Mutations in a nanobody designed against a Pseudomonas DUF2218 protein

The target was a DUF2218 domain-containing protein from Pseudomonas.

Target sequence: MTISTARITTATPSRYITRLCKHWGHKFEVTFDEQKGLIQFPAGTCQLEAQDGVLLAKIEFPSEDLEKMEEVVADHLQRMGSGEALIIEWARA

Starting nanobody, numbered sequentially along the chain: EVQLLESGGGEVQPGGSLRLSCAASGFNDDNFYDSWYRQAPGKQREWVSVIYGSGFTRYAESVKGRFTISRDNAKNTLYLQMSSLRAEDTAVYYCAKINIGLFDDTDYWGQGTLVTVKP

All structures and effects on binding described here were predicted by a computer model, and none was measured in an experiment.

The first mutant, Phe103→Leu in the binder's CDR3, came out far behind the starting design in the prediction. Phe103 had rested against the target's His23, His76, Arg79 and Met80. Leucine is also hydrophobic but lacks a flat aromatic face to lay against histidine and arginine, which may be why the model found no reliable placement for the mutant.

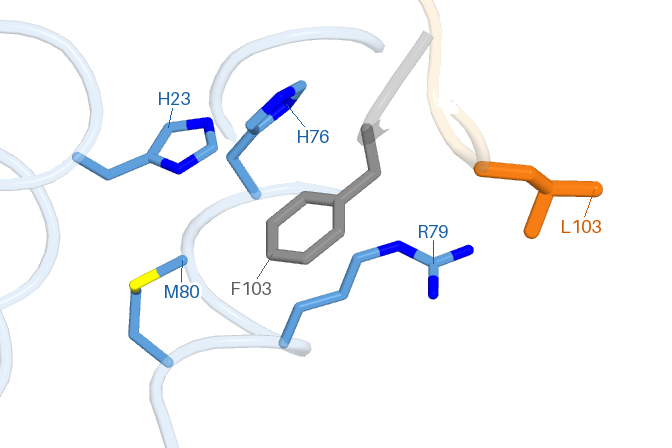
Phe103→Leu, with the old side chain in gray, the new one in orange, and target residues His23, His76, Arg79 and Met80 in blue. Only one of the repeated predictions is pictured each time, with dashes for its possible hydrogen bonds; some don't hold up in repeat predictions, and the text doesn't count them.

Asp30→Leu in CDR1 with Phe56→Ile in CDR2 was expected to give a much weaker binder than the start. Asp30 had formed a salt bridge with the target's Lys68, which leucine cannot do, and Phe56 had lain against the target's Pro62 and Glu64. No dependable complex emerged, and either mutation could have been responsible.

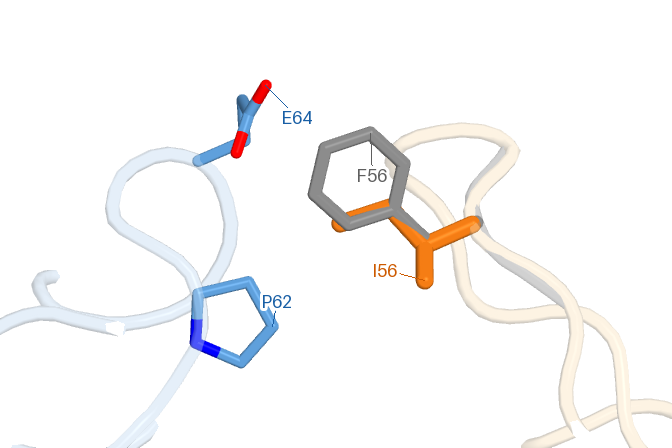
Phe56→Ile, overlaid on the starting pose, beside target Pro62 and Glu64.

Pairing Gly53→Glu with Phe56→Ile, both in CDR2, made the nanobody far less likely to bind, by the model. Gly53 had only grazed the target's Asp65, so glutamate may have brought like charges together. The ring at position 56 was also gone, however, and the docking was too uncertain to separate the effects.

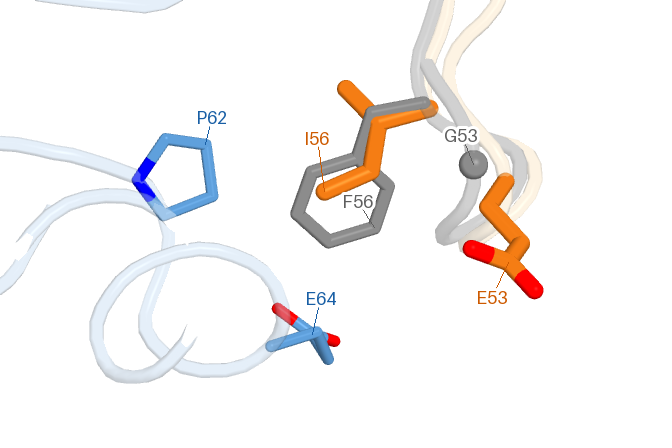
Gly53→Glu and Phe56→Ile, overlaid on the starting pose, with target Pro62 and Glu64.

With Gly101→Ala alone in CDR3, the modelled interface deteriorated sharply. Glycine had lightly touched the target's helical residues Val72 and His76, whereas the mutant had no settled position. In this setting, the added methyl group may have altered the shape or seating of the loop.

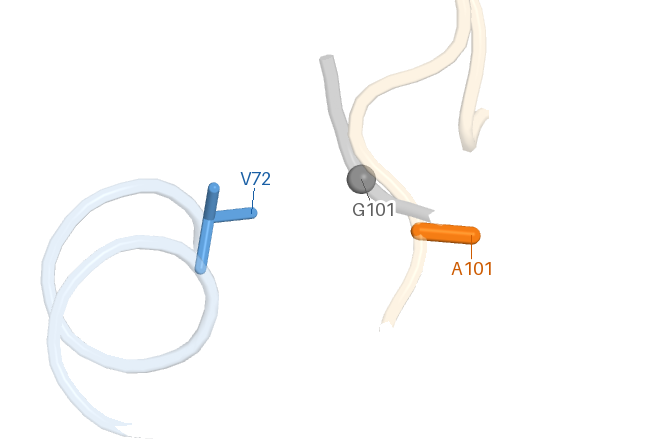
Gly101→Ala next to target Val72.

The mutant carrying Gly53→Lys and Phe103→Leu fell far behind the start in the prediction. Lysine could in principle pair with the target's nearby Asp65, but there was no trustworthy structure to show it. Since Phe103→Leu had been very costly alone, the result said little about the lysine.

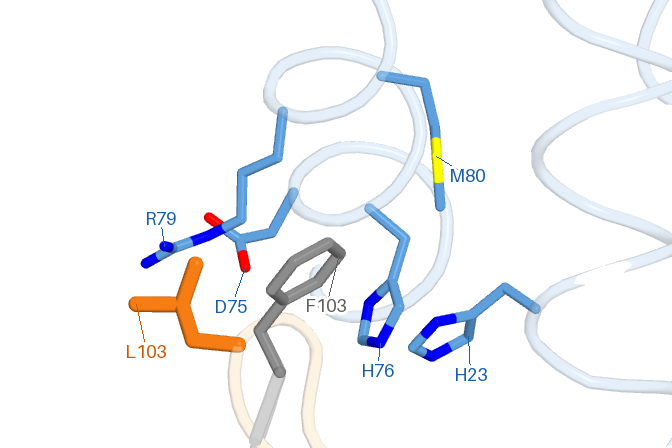
Phe103→Leu, overlaid on the starting pose, among target His23, Asp75, His76, Arg79 and Met80.

Asn31→Asp and Tyr33→Arg, both in CDR1, were expected to make a far weaker binder. Asn31 had hydrogen-bonded to the target's Lys68, and Tyr33 had covered the target's Pro42 and Ala43. Aspartate might suit the lysine, while arginine seemed a poor match for a nonpolar patch, but the model could not place this mutant well enough to check either idea.

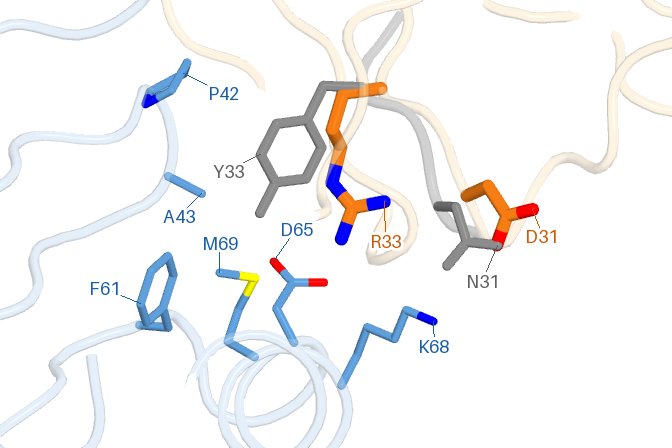
Asn31→Asp and Tyr33→Arg, overlaid on the starting pose, with target Pro42, Ala43, Phe61, Asp65, Lys68 and Met69.

In CDR3, Asn99→Tyr with Ile100→Val left the design much less likely to bind, by the model. Asn99 had bonded to the target's Lys27 through its backbone, and Ile100 had nestled among the target's Trp24, Phe28, Phe41 and Met69. No clear binding mode remained. Valine may have underfilled that hydrophobic cluster, or the bulky tyrosine may have disturbed the loop.

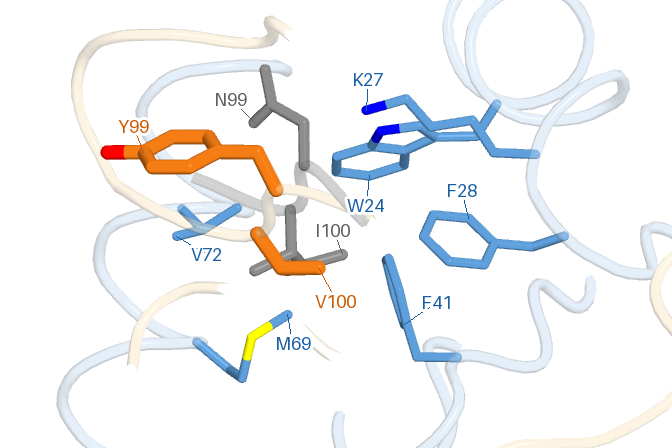
Asn99→Tyr and Ile100→Val with target Trp24, Lys27, Phe28, Phe41, Met69 and Val72.

Tyr33→Trp by itself came out far behind in the prediction, leaving the start as the running best. Tyrosine's contacts with the target's Pro42 and Ala43 gave way to an uncertain complex. The larger ring was apparently not accommodated with the rest of the binder as it then stood.

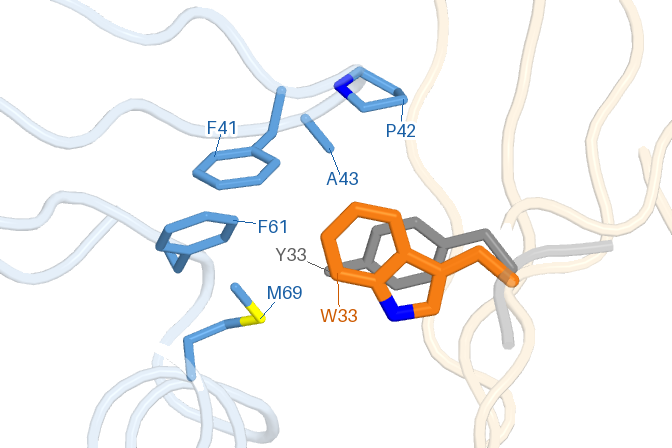
Tyr33→Trp with target Phe41, Pro42, Ala43, Phe61 and Met69.

With Tyr52→Leu and Phe56→Tyr in CDR2, the modelled interface improved. Leu52 kept the old contact with the target's Asp65 and added its Ala43. Tyr56 stayed against the target's Pro62 and exchanged Glu64 for Ala43. A closer fit around that small nonpolar loop residue was a plausible reason, though neither mutation could be credited alone. Both were carried forward in the new running best.

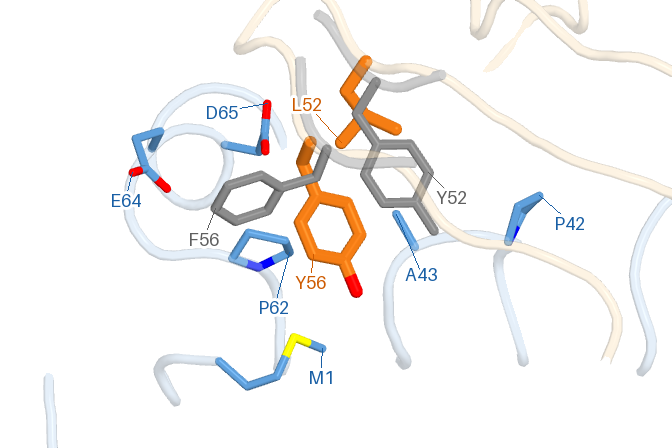
Tyr52→Leu and Phe56→Tyr with target Met1, Pro42, Ala43, Pro62, Glu64 and Asp65.

Adding Leu52→Ile and Asp105→Pro gave a mutant expected to bind far more weakly than the running best. In CDR3, Asp105 had touched the target's His23, hydrogen-bonded to its His26, and held its Lys27 by both a salt bridge and a backbone hydrogen bond. Proline has neither a charge nor a backbone NH, so it probably undid this network. The model gave no firm placement, however, and branching at position 52, beside the target's Ala43 and Asp65, may also have mattered.

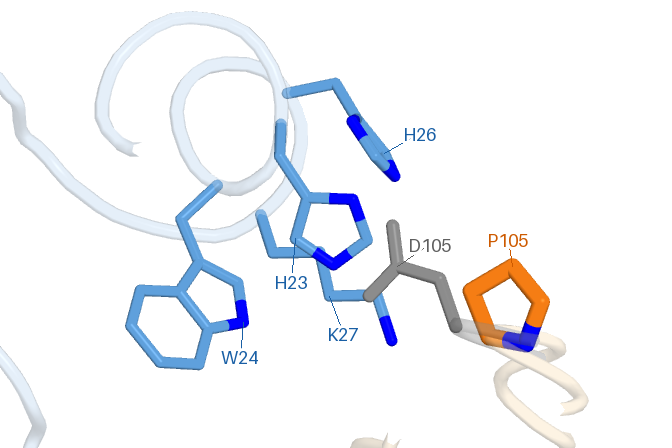
Asp105→Pro with target His23, Trp24, His26 and Lys27.

Leu52→Ile with Tyr56→Val made the modelled interface deteriorate greatly. Ile52 still met the target's Ala43 and Asp65, but the short Val56 reached only Pro62 and lost Ala43. Elsewhere, the binder's Phe103 left the target's His23, His76 and Met80, and new contacts by the binder's Tyr33, Ser54 and Leu102 did not compensate. The CDR2 mutations seemed to have shifted how the whole nanobody sat.

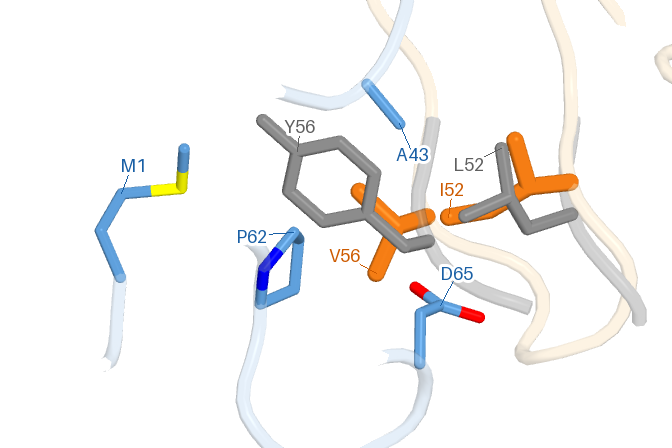
Leu52→Ile and Tyr56→Val with target Met1, Ala43, Pro62 and Asp65.

Tyr56→Phe, combined with Thr106→Asn in CDR3, came out behind in the prediction. Phenylalanine kept tyrosine's contacts with the target's Ala43 and Pro62, and position 106 had no consistent partner before or after, so local contacts did not explain the result. Farther off, the binder's Leu102 gained the target's Asp75, while its Phe103 again lost His23, His76 and Met80.

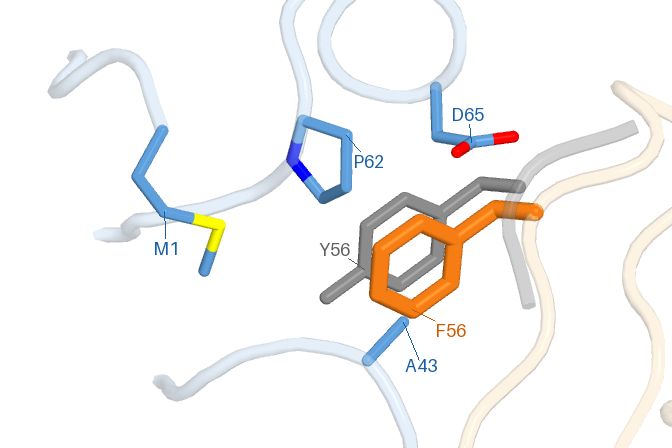
Tyr56→Phe with target Met1, Ala43, Pro62 and Asp65.

The combination of Asp30→Ser and Gly101→Ala was far less likely to bind than the running best, by the model. Serine removed the charge that had paired with the target's Lys68, and alanine added bulk where glycine had skimmed the target's Val72 and His76. Without a credible complex, the loss could not be divided between them.

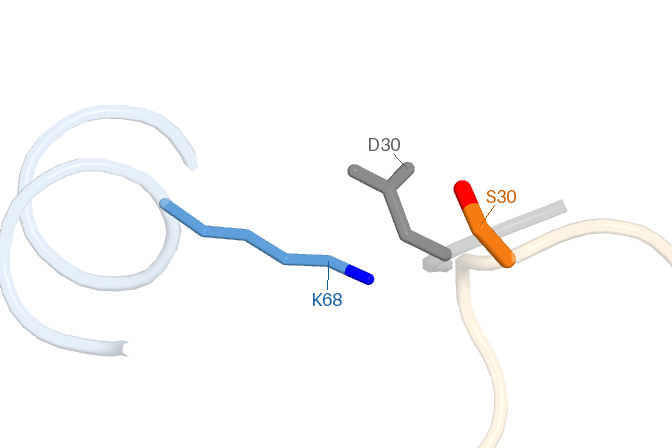
Asp30→Ser beside target Lys68.

Asn28→Thr with Asp30→Ser, both in CDR1, was expected to yield a weaker binder. Position 28 made no lasting contact in either form, while Ser30 merely brushed the target's Lys68, making the lost salt bridge the likelier cause. The binder's Tyr33 gained the target's Phe28 and Phe41, and its Ile100 gained Val72, but its Phe103 came away from His23, His76 and Arg79.

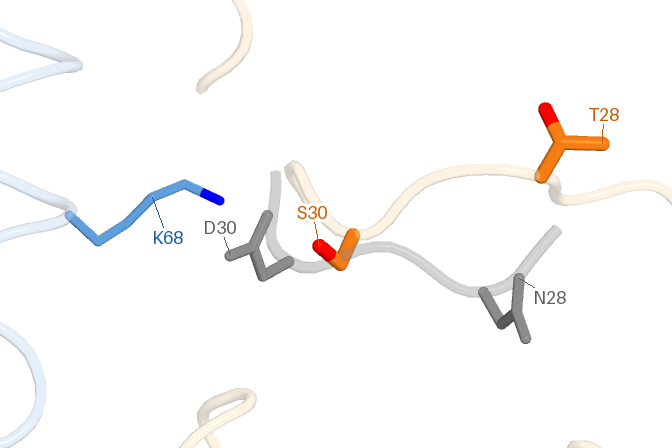
Asn28→Thr and Asp30→Ser with target Lys68.

Gly101→Ala, now tried alone on the running best, finished far behind it in the prediction. Alanine retained a faint contact with the target's His76 but none with Val72. The binder's Tyr33, Ile100 and Leu102 picked up the target's Phe41, Val72 and Asp75 respectively, while Phe103 lost the target's His23, His76 and Met80. The methyl group appeared to reseat CDR3 at the expense of that ring.

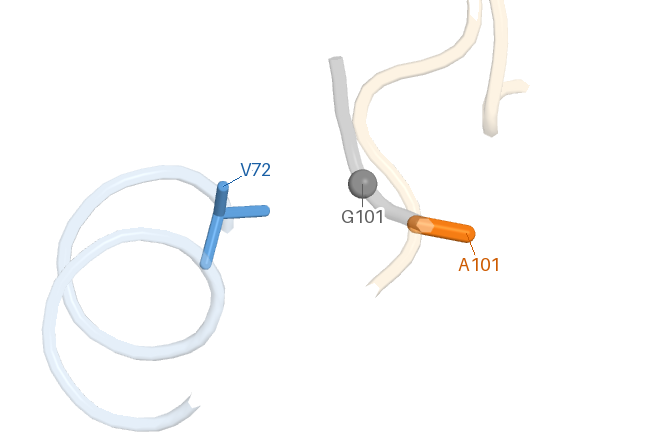
Gly101→Ala beside target Val72.

When Tyr33→Trp and Gly101→Ala were made together, the mutant came out ahead in the prediction. In the running best, Tyr33 had touched only the target's Pro42, whereas Trp33 reached a hydrophobic patch formed by Phe41, Ala43, Phe61 and Met69. Ala101 lightly met the target's Lys68, Val72 and His76. The binder's Phe103 lost the target's His23 and Met80 but kept His76 and gained Asp75, and its Ser54 gained the target's Glu64.

Each mutation had fared very poorly alone, which suggested that the larger ring and the altered loop accommodated each other. Tryptophan had been tested alone only before the CDR2 changes, however, so its need for Ala101 was not established. Both mutations joined the running best.

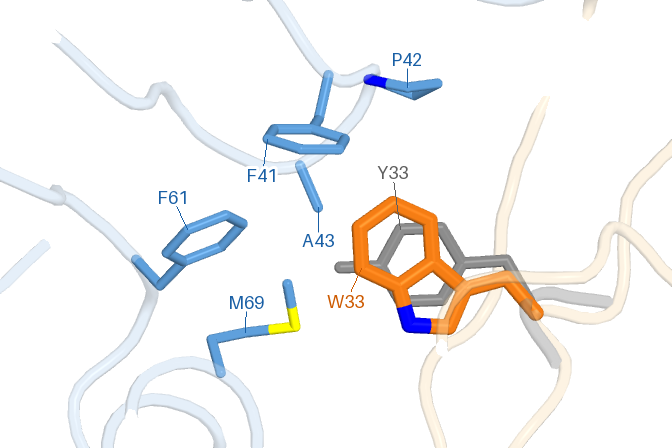
Tyr33→Trp among target Phe41, Pro42, Ala43, Phe61 and Met69.

Arg58→Asn in CDR2 made the design more likely to bind, by the model, and was carried forward. Arginine had both leaned on the target's Pro42 and hydrogen-bonded to its backbone. Asparagine kept only the hydrogen bond, and the binder's Ser54 lost its contact with the target's Glu64. A short, neutral side chain may have supplied the useful bond at less cost than a long, flexible, charged one.

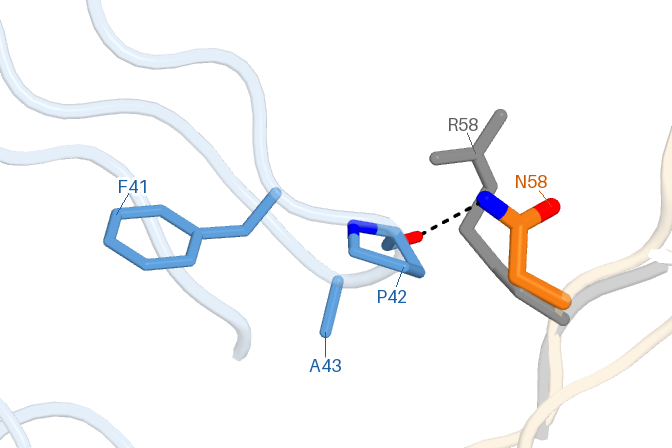
Arg58→Asn with target Phe41, Pro42 and Ala43.

With Asn58→Met, the modelled interface deteriorated relative to the running best. Methionine lay against the target's Pro42 and Ala43, but its side chain could not donate the hydrogen bond. The binder's Trp33 also lost the target's Ala43, although Ser54 gained a backbone hydrogen bond to the target's Asp65. Taken with arginine and asparagine, this suggested that the polar bond mattered more at position 58 than added packing.

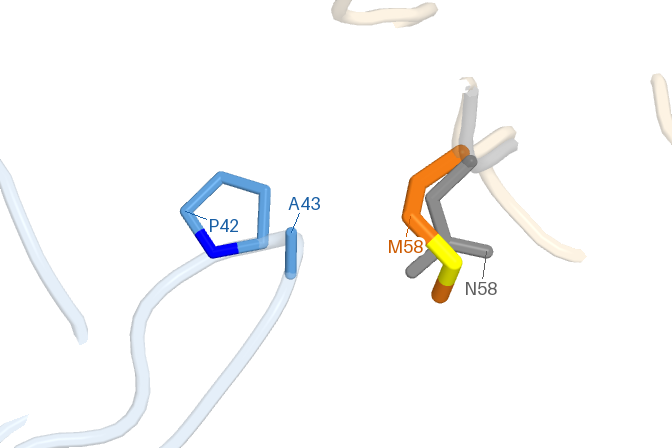
Asn58→Met with target Pro42 and Ala43.

The best design overall carried Tyr33→Trp, Tyr52→Leu, Phe56→Tyr, Arg58→Asn and Gly101→Ala. It was expected to be a far stronger binder than the start, and its interface was predicted with confidence.

Final sequence: EVQLLESGGGEVQPGGSLRLSCAASGFNDDNFWDSWYRQAPGKQREWVSVILGSGYTNYAESVKGRFTISRDNAKNTLYLQMSSLRAEDTAVYYCAKINIALFDDTDYWGQGTLVTVKP

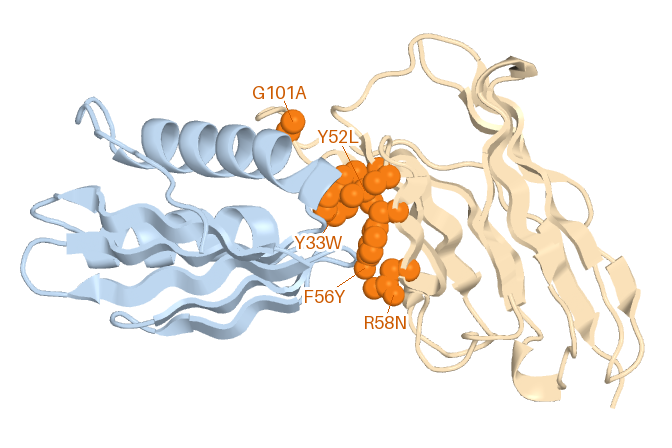
The whole final complex, with the target in pale blue, the binder in pale orange and the side chains that differ from the start as orange spheres.

Against this target, the predictions favored a hydrophobic center with polar anchors around it. At the center, the binder's Trp33 and Ile100 shared the target's Phe41 and Met69, and its Ile98 and Ile100 covered Phe28. Tryptophan was favored only in designs that also had Ala101, Leu52 and Tyr56, so these were best treated as a set. Around the target's Pro42, Ala43 and Pro62, the model preferred leucine at binder position 52, tyrosine at 56 and a compact hydrogen-bond donor at 58, with the binder's Trp47 and Val50 also resting on Pro42. At position 103 it favored an aromatic ring against the target's His76 and Arg79, and every mutant seen to lose that His76 contact fell behind.

The anchors faced the target's lysines: the binder's Asp30 and Asn31 engaged Lys68, while its Asp105, Asp107 and Asn99 backbone engaged Lys27. The predictions argued most directly against leucine at 103, methionine at 58, and Ala101 without Trp33. They also disfavored removing the acids at 30 and 105, shortening Ile100, or putting a branched aliphatic residue at 56, although those lessons came only from paired mutations and were less certain.